The surface this binder covers is a mostly greasy patch, formed by a helix, a strand and the loops near them, with acidic and polar residues among the oily ones. It belongs to a HalOD1 output domain-containing protein from Haloarculaceae, a family of salt-loving archaea. The binder is a nanobody, a single antibody domain that reaches its target mainly through three loops, CDR1, CDR2 and CDR3. Everything here is computed, not measured: a model predicts each structure, and each verdict on binding reflects how well the modelled interface scores.

Target sequence: MEHPKTLATSAEFVESVSPLEFDTESESFRATYHSGHDSTSLAVIAVVATALDREPQNLTPLQSVIEVDALDILMGSSTGPSNCDRISFAYHGFELTVTNEGVIKATSSRE

Starting nanobody: EVQLVESGGGVVQPGGSLRLSCAASGSISSADYVAWYRQAPGKQRELVALIIFDGNTKSADSVKGRFTISRVNAKDTVYLQMNSLRPEDTALYYCYMFDSRGEENYNYWGQGTLVTVSS

Co-folded model of the target and the binder:
Amino acid sequence: MEHPKTLATSAEFVESVSPLEFDTESESFRATYHSGHDSTSLAVIAVVATALDREPQNLTPLQSVIEVDALDILMGSSTGPSNCDRISFAYHGFELTVTNEGVIKATSSRE
Amino acid sequence: EVQLVESGGGVVQPGGSLRLSCAASGSISSADYVAWYRQAPGKQRELVALIIFDGNTKSADSVKGRFTISRVNAKDTVYLQMNSLRPEDTALYYCYMFDSRGEENYNYWGQGTLVTVSS
Repeated sequence: MEHPKTLATSAEFVESVSPLEFDTESESFRATYHSGHDSTSLAVIAVVATALDREPQNLTPLQSVIEVDALDILMGSSTGPSNCDRISFAYHGFELTVTNEGVIKATSSRE
Repeated sequence: EVQLVESGGGVVQPGGSLRLSCAASGSISSADYVAWYRQAPGKQRELVALIIFDGNTKSADSVKGRFTISRVNAKDTVYLQMNSLRPEDTALYYCYMFDSRGEENYNYWGQGTLVTVSS
């Protein structure tokens, strides 16, 4: 299982994303990030890119599946803490769940 | 397919108030969240406020304390109460609904309602 080495430490990517843990029974990836300091939308991109072993630029744009500014505000990446406990959405064949405690879970969706 | 119809826009003086309505043709209470966006000519669309299925709300800093989003489930309608309006609030205001079910995301936009704040 890889950690997020494909995530550049440059200004374009999230440095706080933990190594991905993978649970073969549930076919899900899990990571954490610092939601008070880093963008939720970029952390989601980082997790999915790492899970698929792809460059972020080769992913379907996250904006095409969810409004990224809404996601960032819901999860507290802008100003002030978020009141939203969690949000889920479909992206790249995963059901993504993001919590207000900085947990990202990507679970394989079935057809 | 859900249709969203905004209303309540108009011309108002600085310091005035307006209430925008967003009526949905389907259940708005089951959506993951509903939001108001706005776009001034030549500018990018920006989030104004949102309300989550459980009733929790968030607002952009530029409108915090002046705008309040609310929902009336019996009417499948979301409102934006806008107080202390300023000329920079002039924009086309859009309703947006997001709902994720299983393996699909549903994104719905209204056509917009115009708010003009001028002396």

Residues are numbered sequentially along each chain, so the nanobody numbers don't follow an antibody scheme. On the target, the helix offers Asp69, Ala70, Ile73 and Leu74, and the strand offers Ile87, Ser88, Phe89 and Ala90. Ile66 and Glu67 sit in one nearby loop, and Pro81 to Cys84 in another. In the starting model, the nanobody's Tyr33 (CDR1) and Leu50 (CDR2) rest on the helix, while CDR3 runs along the strand. Framework residues take part too: Tyr37 hydrogen-bonds to target Asp69, and Arg45 forms a salt bridge with target Glu67. Each variant below is compared with the template, meaning the best design so far.

The first variant carries p.Phe98Met in CDR3. In the template, Phe98 lies against target Ile66 and Phe89, bridging loop and strand. Computed binding goes down sharply, and the template stays as it is. The model no longer settles on a trustworthy placement, so there are no new contacts to read. Methionine is greasy but has no ring, which suggests that the flat aromatic face matters here.

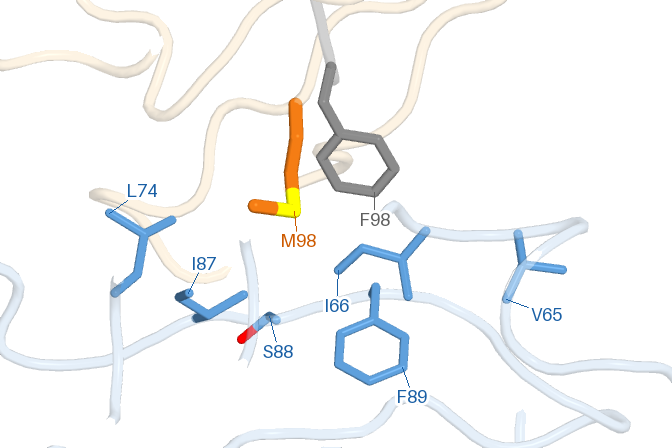
Close-up of p.Phe98Met, with the old side chain in gray, the new one in orange and target residues, including Ile66 and Phe89, in blue. Here and below, any dashes link polar atoms that lie close in one sampled model; the description keeps to bonds found in a majority of the models.

Next comes p.Asn105Ser, also in CDR3. The Asn105 side chain hydrogen-bonds to the backbone of target Ala90 and touches that residue as well. The substitution is predicted to diminish binding, so the template is kept. Again the model gives no placement worth interpreting. Serine is polar but shorter than asparagine, so it may fail to make the same hydrogen bond.

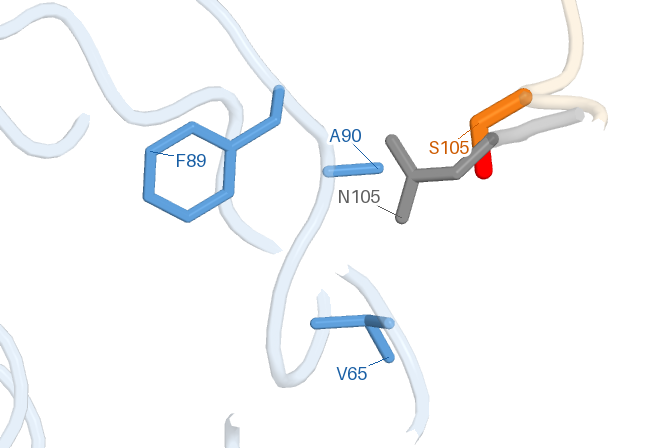
Close-up of p.Asn105Ser near target Val65, Phe89 and Ala90, with the variant laid onto the earlier design's pose.

The third variant tests p.Asn107Tyr, toward the end of CDR3. Asn107 makes only slight contact with target Val65 and Ile66. With tyrosine there, computed binding goes down and the template holds. No reliable pose emerges, so the contacts can't say why; the likeliest guess is that a large ring is too bulky for this spot.

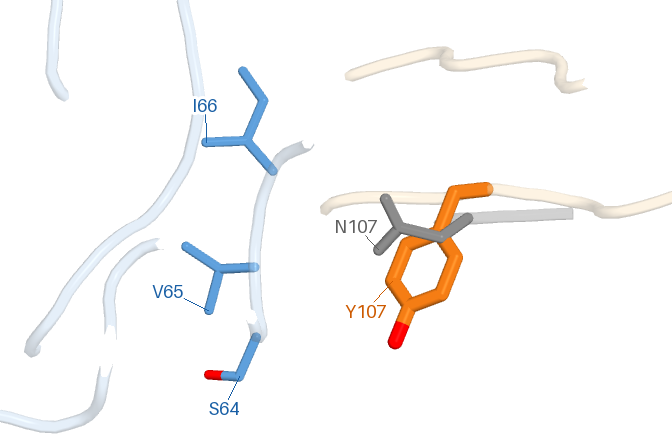
Close-up of p.Asn107Tyr near target Ser64, Val65 and Ile66.

The substitution p.Glu103Gly takes away a charged CDR3 side chain whose one listed contact is with target Ser109. This one is predicted to boost binding, and the variant becomes the new template. Gly103 only grazes target Ala90, so contacts don't explain the gain. What can be said is that Glu103 had no positively charged partner in the model, so losing its charge gives up no salt bridge.

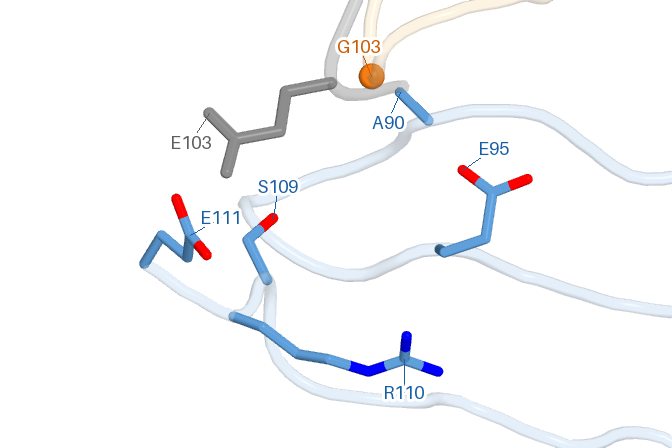
Close-up of p.Glu103Gly near target Ala90, Glu95, Ser109, Arg110 and Glu111.

With Gly103 in place, the next variant adds p.Ser100Phe. Ser100 is a small polar CDR3 residue that rests on target Phe89. Computed binding goes up by a wide margin, and Phe100 joins the template. The new side chain reaches Ser88, Phe89, Ala90 and Glu95 on the target, where serine reached only Phe89. A large greasy group probably suits this stretch because it covers more of the strand's nonpolar surface.

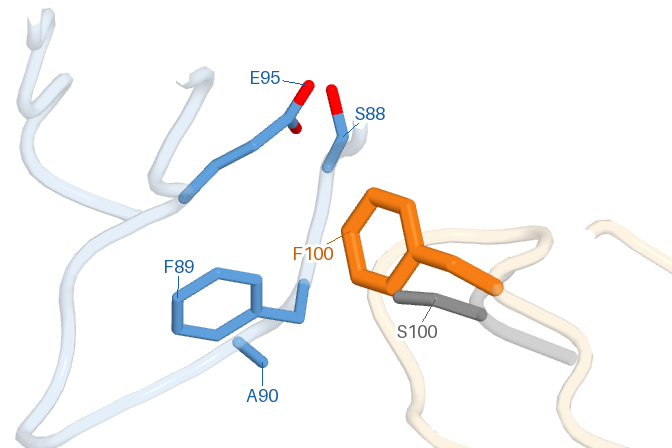
Close-up of p.Ser100Phe near target Ser88, Phe89, Ala90 and Glu95.

Attention moves to CDR1 with p.Tyr33Ser. Tyr33 sits against target Ala70, Leu74 and Ile87, touching both helix and strand. Its replacement is predicted to diminish binding, and the template is unchanged. Ser33 keeps no steady contact with the target, the whole pose shifts, and the nanobody's Tyr37 loses its contacts with target Glu67 and Asp69, hydrogen bond included. Serine is probably too small and too polar to fill a space lined by three nonpolar residues.

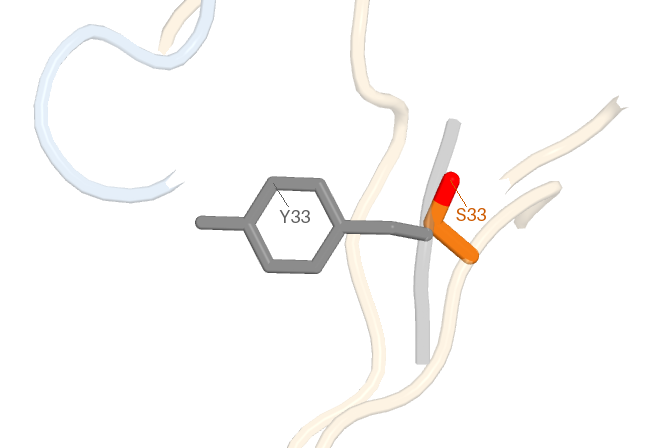
Close-up of p.Tyr33Ser, with the old binder laid onto the new pose and no target residue close enough to be drawn.

Back in CDR3, p.Phe100Asp swaps the recently added ring for a short, negatively charged side chain. Phe100 touches target Ser88, Phe89, Ala90 and Glu95. The result is a large drop in computed binding, and Phe100 stays. Asp100 still meets Ser88 and Phe89 and even gains a hydrogen bond to the backbone of Phe89, while the binder's Asn105 picks up contact with that same phenylalanine. But the new negative charge lies close to target Glu95, also negative, and repulsion between them is a plausible cost, along with the lost greasy surface.

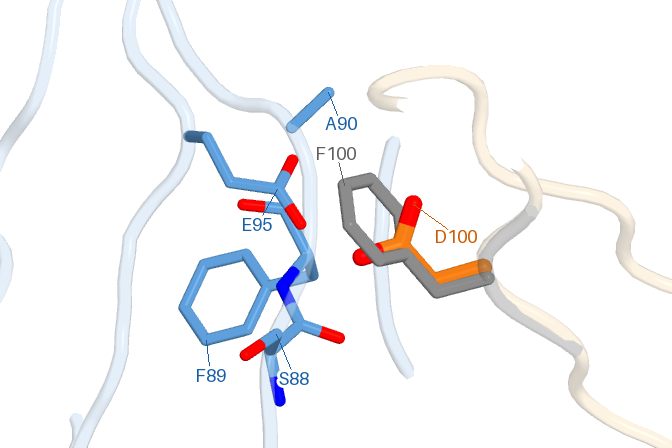
Close-up of p.Phe100Asp near target Ser88, Phe89, Ala90 and Glu95, with the old binder laid onto the new pose.

The same position is then given leucine, p.Phe100Leu, replacing the ring and its four target contacts with a branched greasy chain. Computed binding holds level, so the template doesn't change. Leu100 touches the same four residues, although the pose shifts: binder Asn56 gains a hydrogen bond to the backbone of target Ser82, while Tyr33 and Leu50 both lose target Leu74. Taken with the aspartate result, this suggests that position 100 needs greasy bulk more than it needs an aromatic ring.

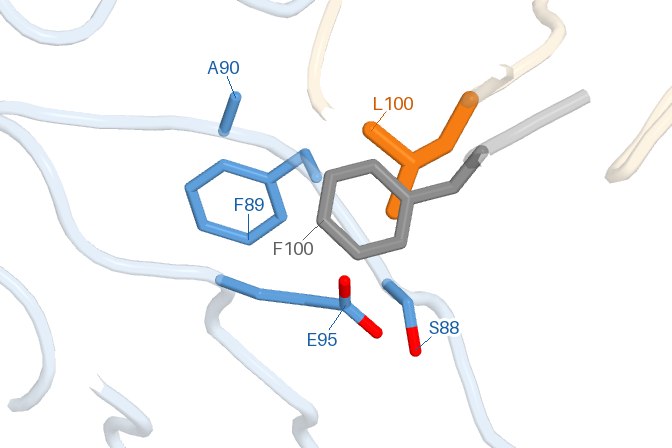
Close-up of p.Phe100Leu near target Ser88, Phe89, Ala90 and Glu95.

The variant p.Gly103Val puts a side chain back where glutamate was removed. Gly103 has only a faint contact with target Ala90. Computed binding falls heavily, and glycine is retained. The model can't place this variant with confidence, so the cause stays uncertain. Valine is uncharged, so charge can't be the whole story at this position; its branched bulk, or the loss of glycine's flexibility, may disturb the loop.

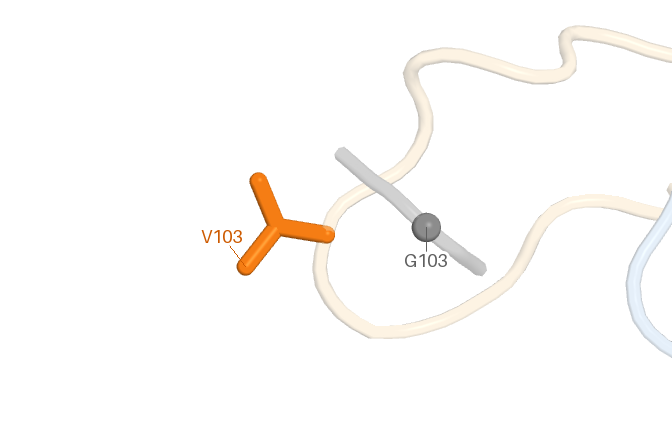
Close-up of p.Gly103Val, with the variant laid onto the earlier design's pose and no target residue close enough to be drawn.

At position 107, p.Asn107Gln lengthens the side chain slightly while keeping its amide. Asn107 still makes only light contact with target Val65 and Ile66. Predicted binding is essentially unchanged, and the template stands. Gln107 hydrogen-bonds to the backbone of target Ser64 and Val65, yet these bonds bring no computed benefit. Perhaps they merely replace bonds that the same groups would make with water.

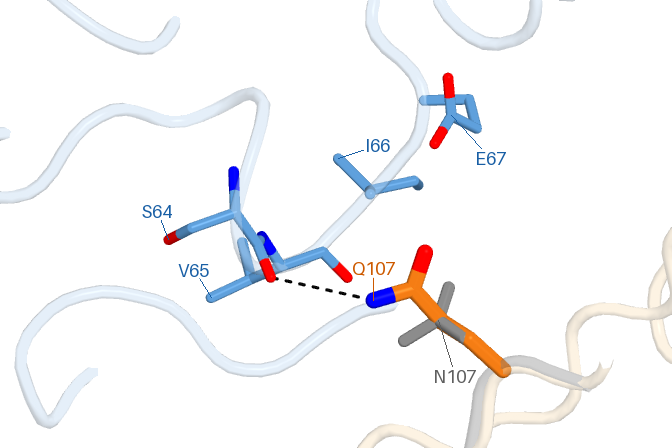
Close-up of p.Asn107Gln near target Ser64, Val65, Ile66 and Glu67.

In CDR2, p.Lys58Glu reverses a charge. Lys58 lies along target Ile73 and hydrogen-bonds to the backbone of Pro81. The swap is predicted to be neutral, and lysine remains. Glu58 keeps the contact with Ile73 and trades the old hydrogen bond for one to target Asn83, which also receives a hydrogen bond from the backbone of the binder's Thr57. With one polar contact replacing another, and no charged target partner listed for either side chain, a level result is reasonable.

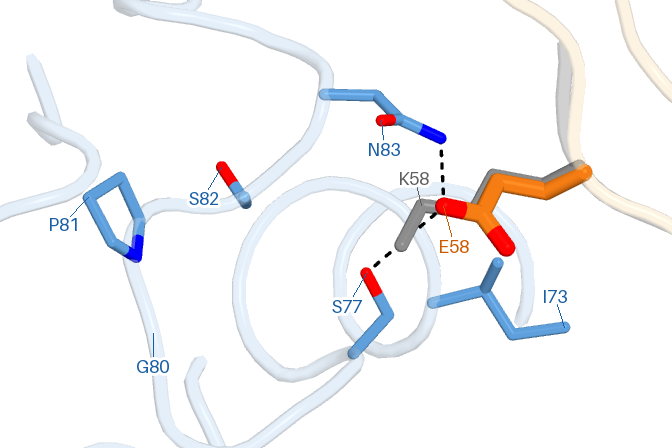
Close-up of p.Lys58Glu near target Ile73, Ser77, Gly80, Pro81, Ser82 and Asn83.

The substitution p.Asn105Tyr returns to the asparagine that hydrogen-bonds to the backbone of target Ala90. Computed binding goes down steeply, and Asn105 is kept. No dependable pose comes out of the model. Tyrosine can form hydrogen bonds, so the ability to bond isn't enough by itself; its much greater size is the likely problem.

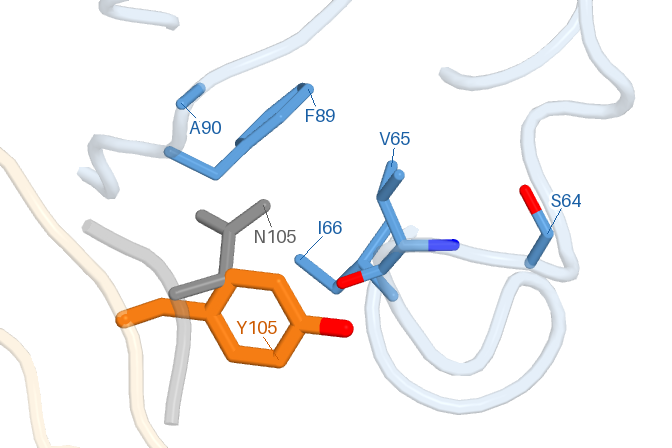
Close-up of p.Asn105Tyr near target Ser64, Val65, Ile66, Phe89 and Ala90, with the variant laid onto the earlier design's pose.

CDR1 is tested again with p.Tyr33Phe, which removes only the hydroxyl group from a ring that touches target Ala70, Leu74 and Ile87. This variant is predicted to boost binding, and it becomes the template. Phe33 touches exactly the same three residues, so the contact list itself shows no difference. All three are nonpolar, and a likely reason is that the hydroxyl, for which no hydrogen bond to the target is listed, is costly to bury among them.

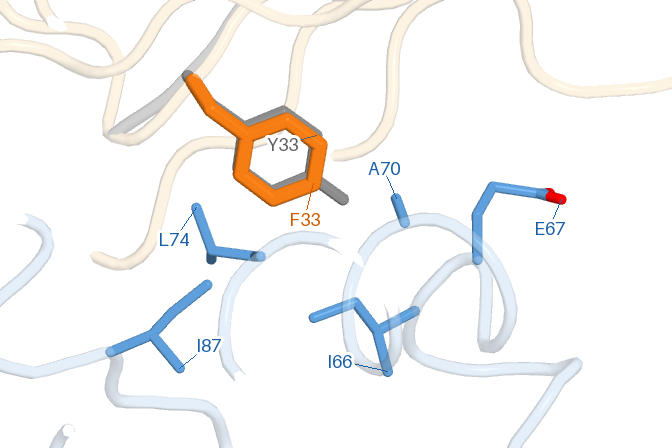
Close-up of p.Tyr33Phe near target Ile66, Glu67, Ala70, Leu74 and Ile87.

With p.Phe98Leu, the CDR3 ring resting on target Ile66 and Phe89 gives way to a smaller greasy side chain. Computed binding drops by a large margin, and the template survives intact. Once more, the model offers no pose to trust. Methionine and leucine are both greasy and both fare badly, which strengthens the inference that an aromatic ring is what this position needs.

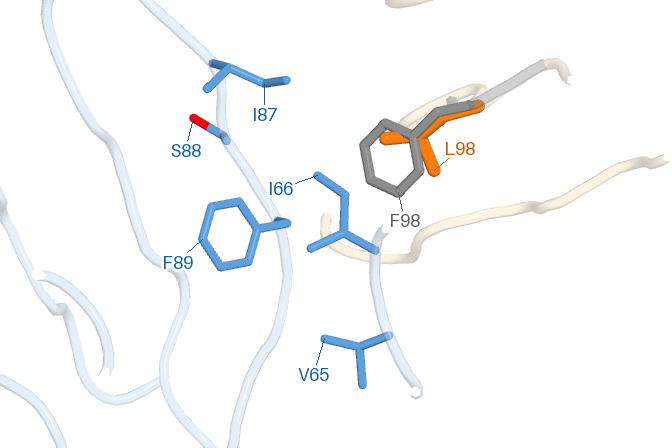
Close-up of p.Phe98Leu near target Val65, Ile66, Ile87, Ser88 and Phe89, with the variant laid onto the earlier design's pose.

The variant p.Asn105Leu keeps roughly the size of asparagine but gives up its polar amide, and with it the hydrogen bond to the backbone of target Ala90. It is predicted to diminish binding greatly, so asparagine stays. Here there are contacts to examine: Leu105 touches target Val65, Phe89 and Ala90, more residues than before, while the binder's Phe98 loses its hold on Phe89. Added greasy contact doesn't seem to make up for the missing hydrogen bond.

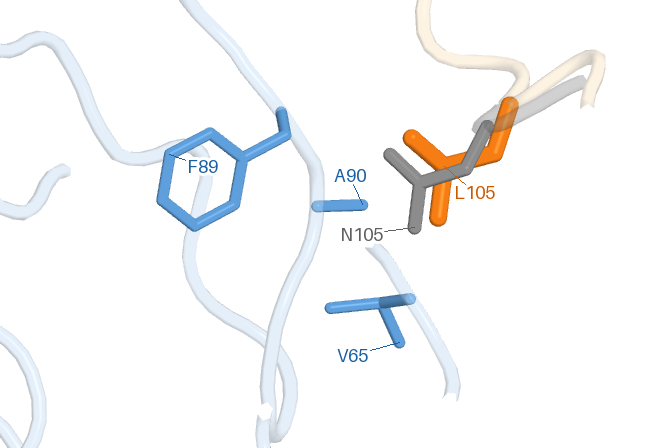
Close-up of p.Asn105Leu near target Val65, Phe89 and Ala90.

In CDR2, p.Leu50His replaces a greasy side chain that sits on target Ala70 and Leu74. Computed binding falls far below the template, which is left alone. His50 touches Ile73 instead, and the pose shifts. The binder's Asp32 and Phe33 find some new contacts, but Phe33 loses Ile87, Tyr37 loses Glu67 and Leu47 loses Ile73. Histidine is more polar than leucine, and that probably makes it a poor match for this nonpolar part of the helix.

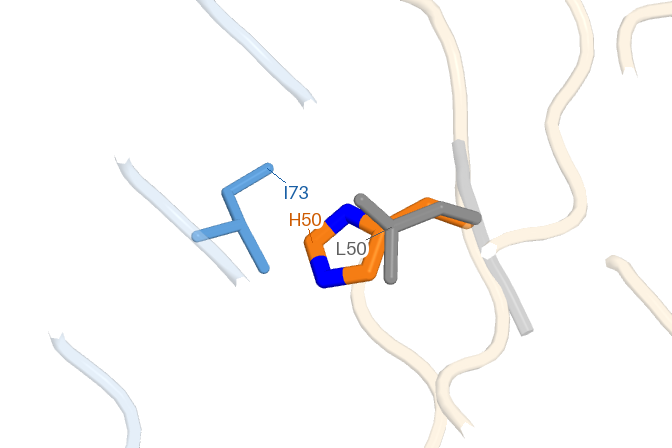
Close-up of p.Leu50His near target Ile73, with the old binder laid onto the new pose.

The substitution p.Asn107Gln appears again, this time alongside Phe33. In this template, Asn107 hydrogen-bonds to the backbone of target Val65. Computed binding stays about where it was, and asparagine is kept. Gln107 bonds to the backbone of both Ser64 and Val65 and also touches Val65, while the binder's Lys58 gains a hydrogen bond to the backbone of Ser82. As before, the longer amide collects contacts without a predicted gain, and the contacts don't show why.

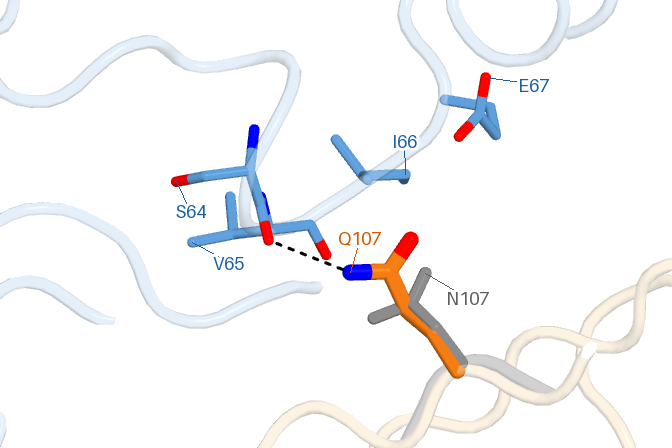
Close-up of p.Asn107Gln near target Ser64, Val65, Ile66 and Glu67, in the later template.

The best design overall is therefore the one carrying p.Glu103Gly, p.Ser100Phe and p.Tyr33Phe. Its computed binding is far better than that of the starting nanobody, and its interface is modelled with confidence.

Best design: EVQLVESGGGVVQPGGSLRLSCAASGSISSADFVAWYRQAPGKQRELVALIIFDGNTKSADSVKGRFTISRVNAKDTVYLQMNSLRPEDTALYYCYMFDFRGGENYNYWGQGTLVTVSS

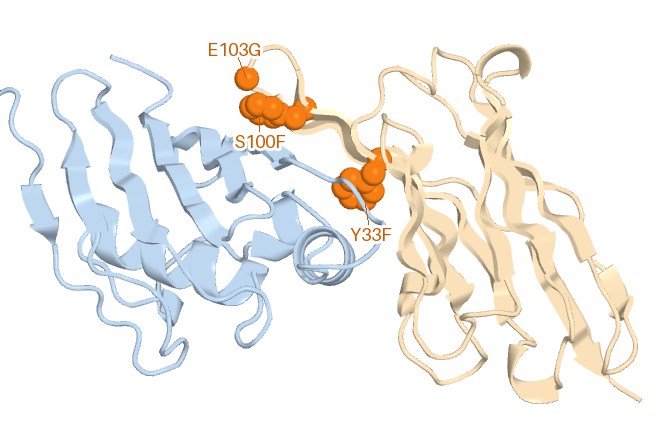
The whole final complex, with the target in pale blue, the binder in pale orange, and the side chains that differ from the start shown as orange spheres.

For this target, the predictions favor a binder that meets the helix and strand with greasy side chains and saves its polar groups for a few exact places. Position 33 wants an aromatic ring without a hydroxyl, set against Ala70, Leu74 and Ile87; serine is too little. Position 50 favors leucine over histidine on the helix, though only that one swap was tried. Position 98 appears to need phenylalanine itself, since neither methionine nor leucine can stand in for it. Position 100 wants greasy bulk along the strand, where phenylalanine and leucine score alike, and a negative charge near target Glu95 is best avoided.

Position 105 is the polar exception. Asparagine, with its hydrogen bond to the backbone of Ala90, outscores serine, leucine and tyrosine, so both the amide and its size seem to count. Position 103 favors glycine over glutamate and valine, for reasons the contacts leave open. Positions 58 and 107 are more forgiving: lysine and glutamate are predicted to be equal at 58, as are asparagine and glutamine at 107, though tyrosine at 107 scores worse. The wider lesson is that a longer contact list doesn't guarantee better predicted binding. What counts more is whether each side chain's size and polarity suit the surface it meets.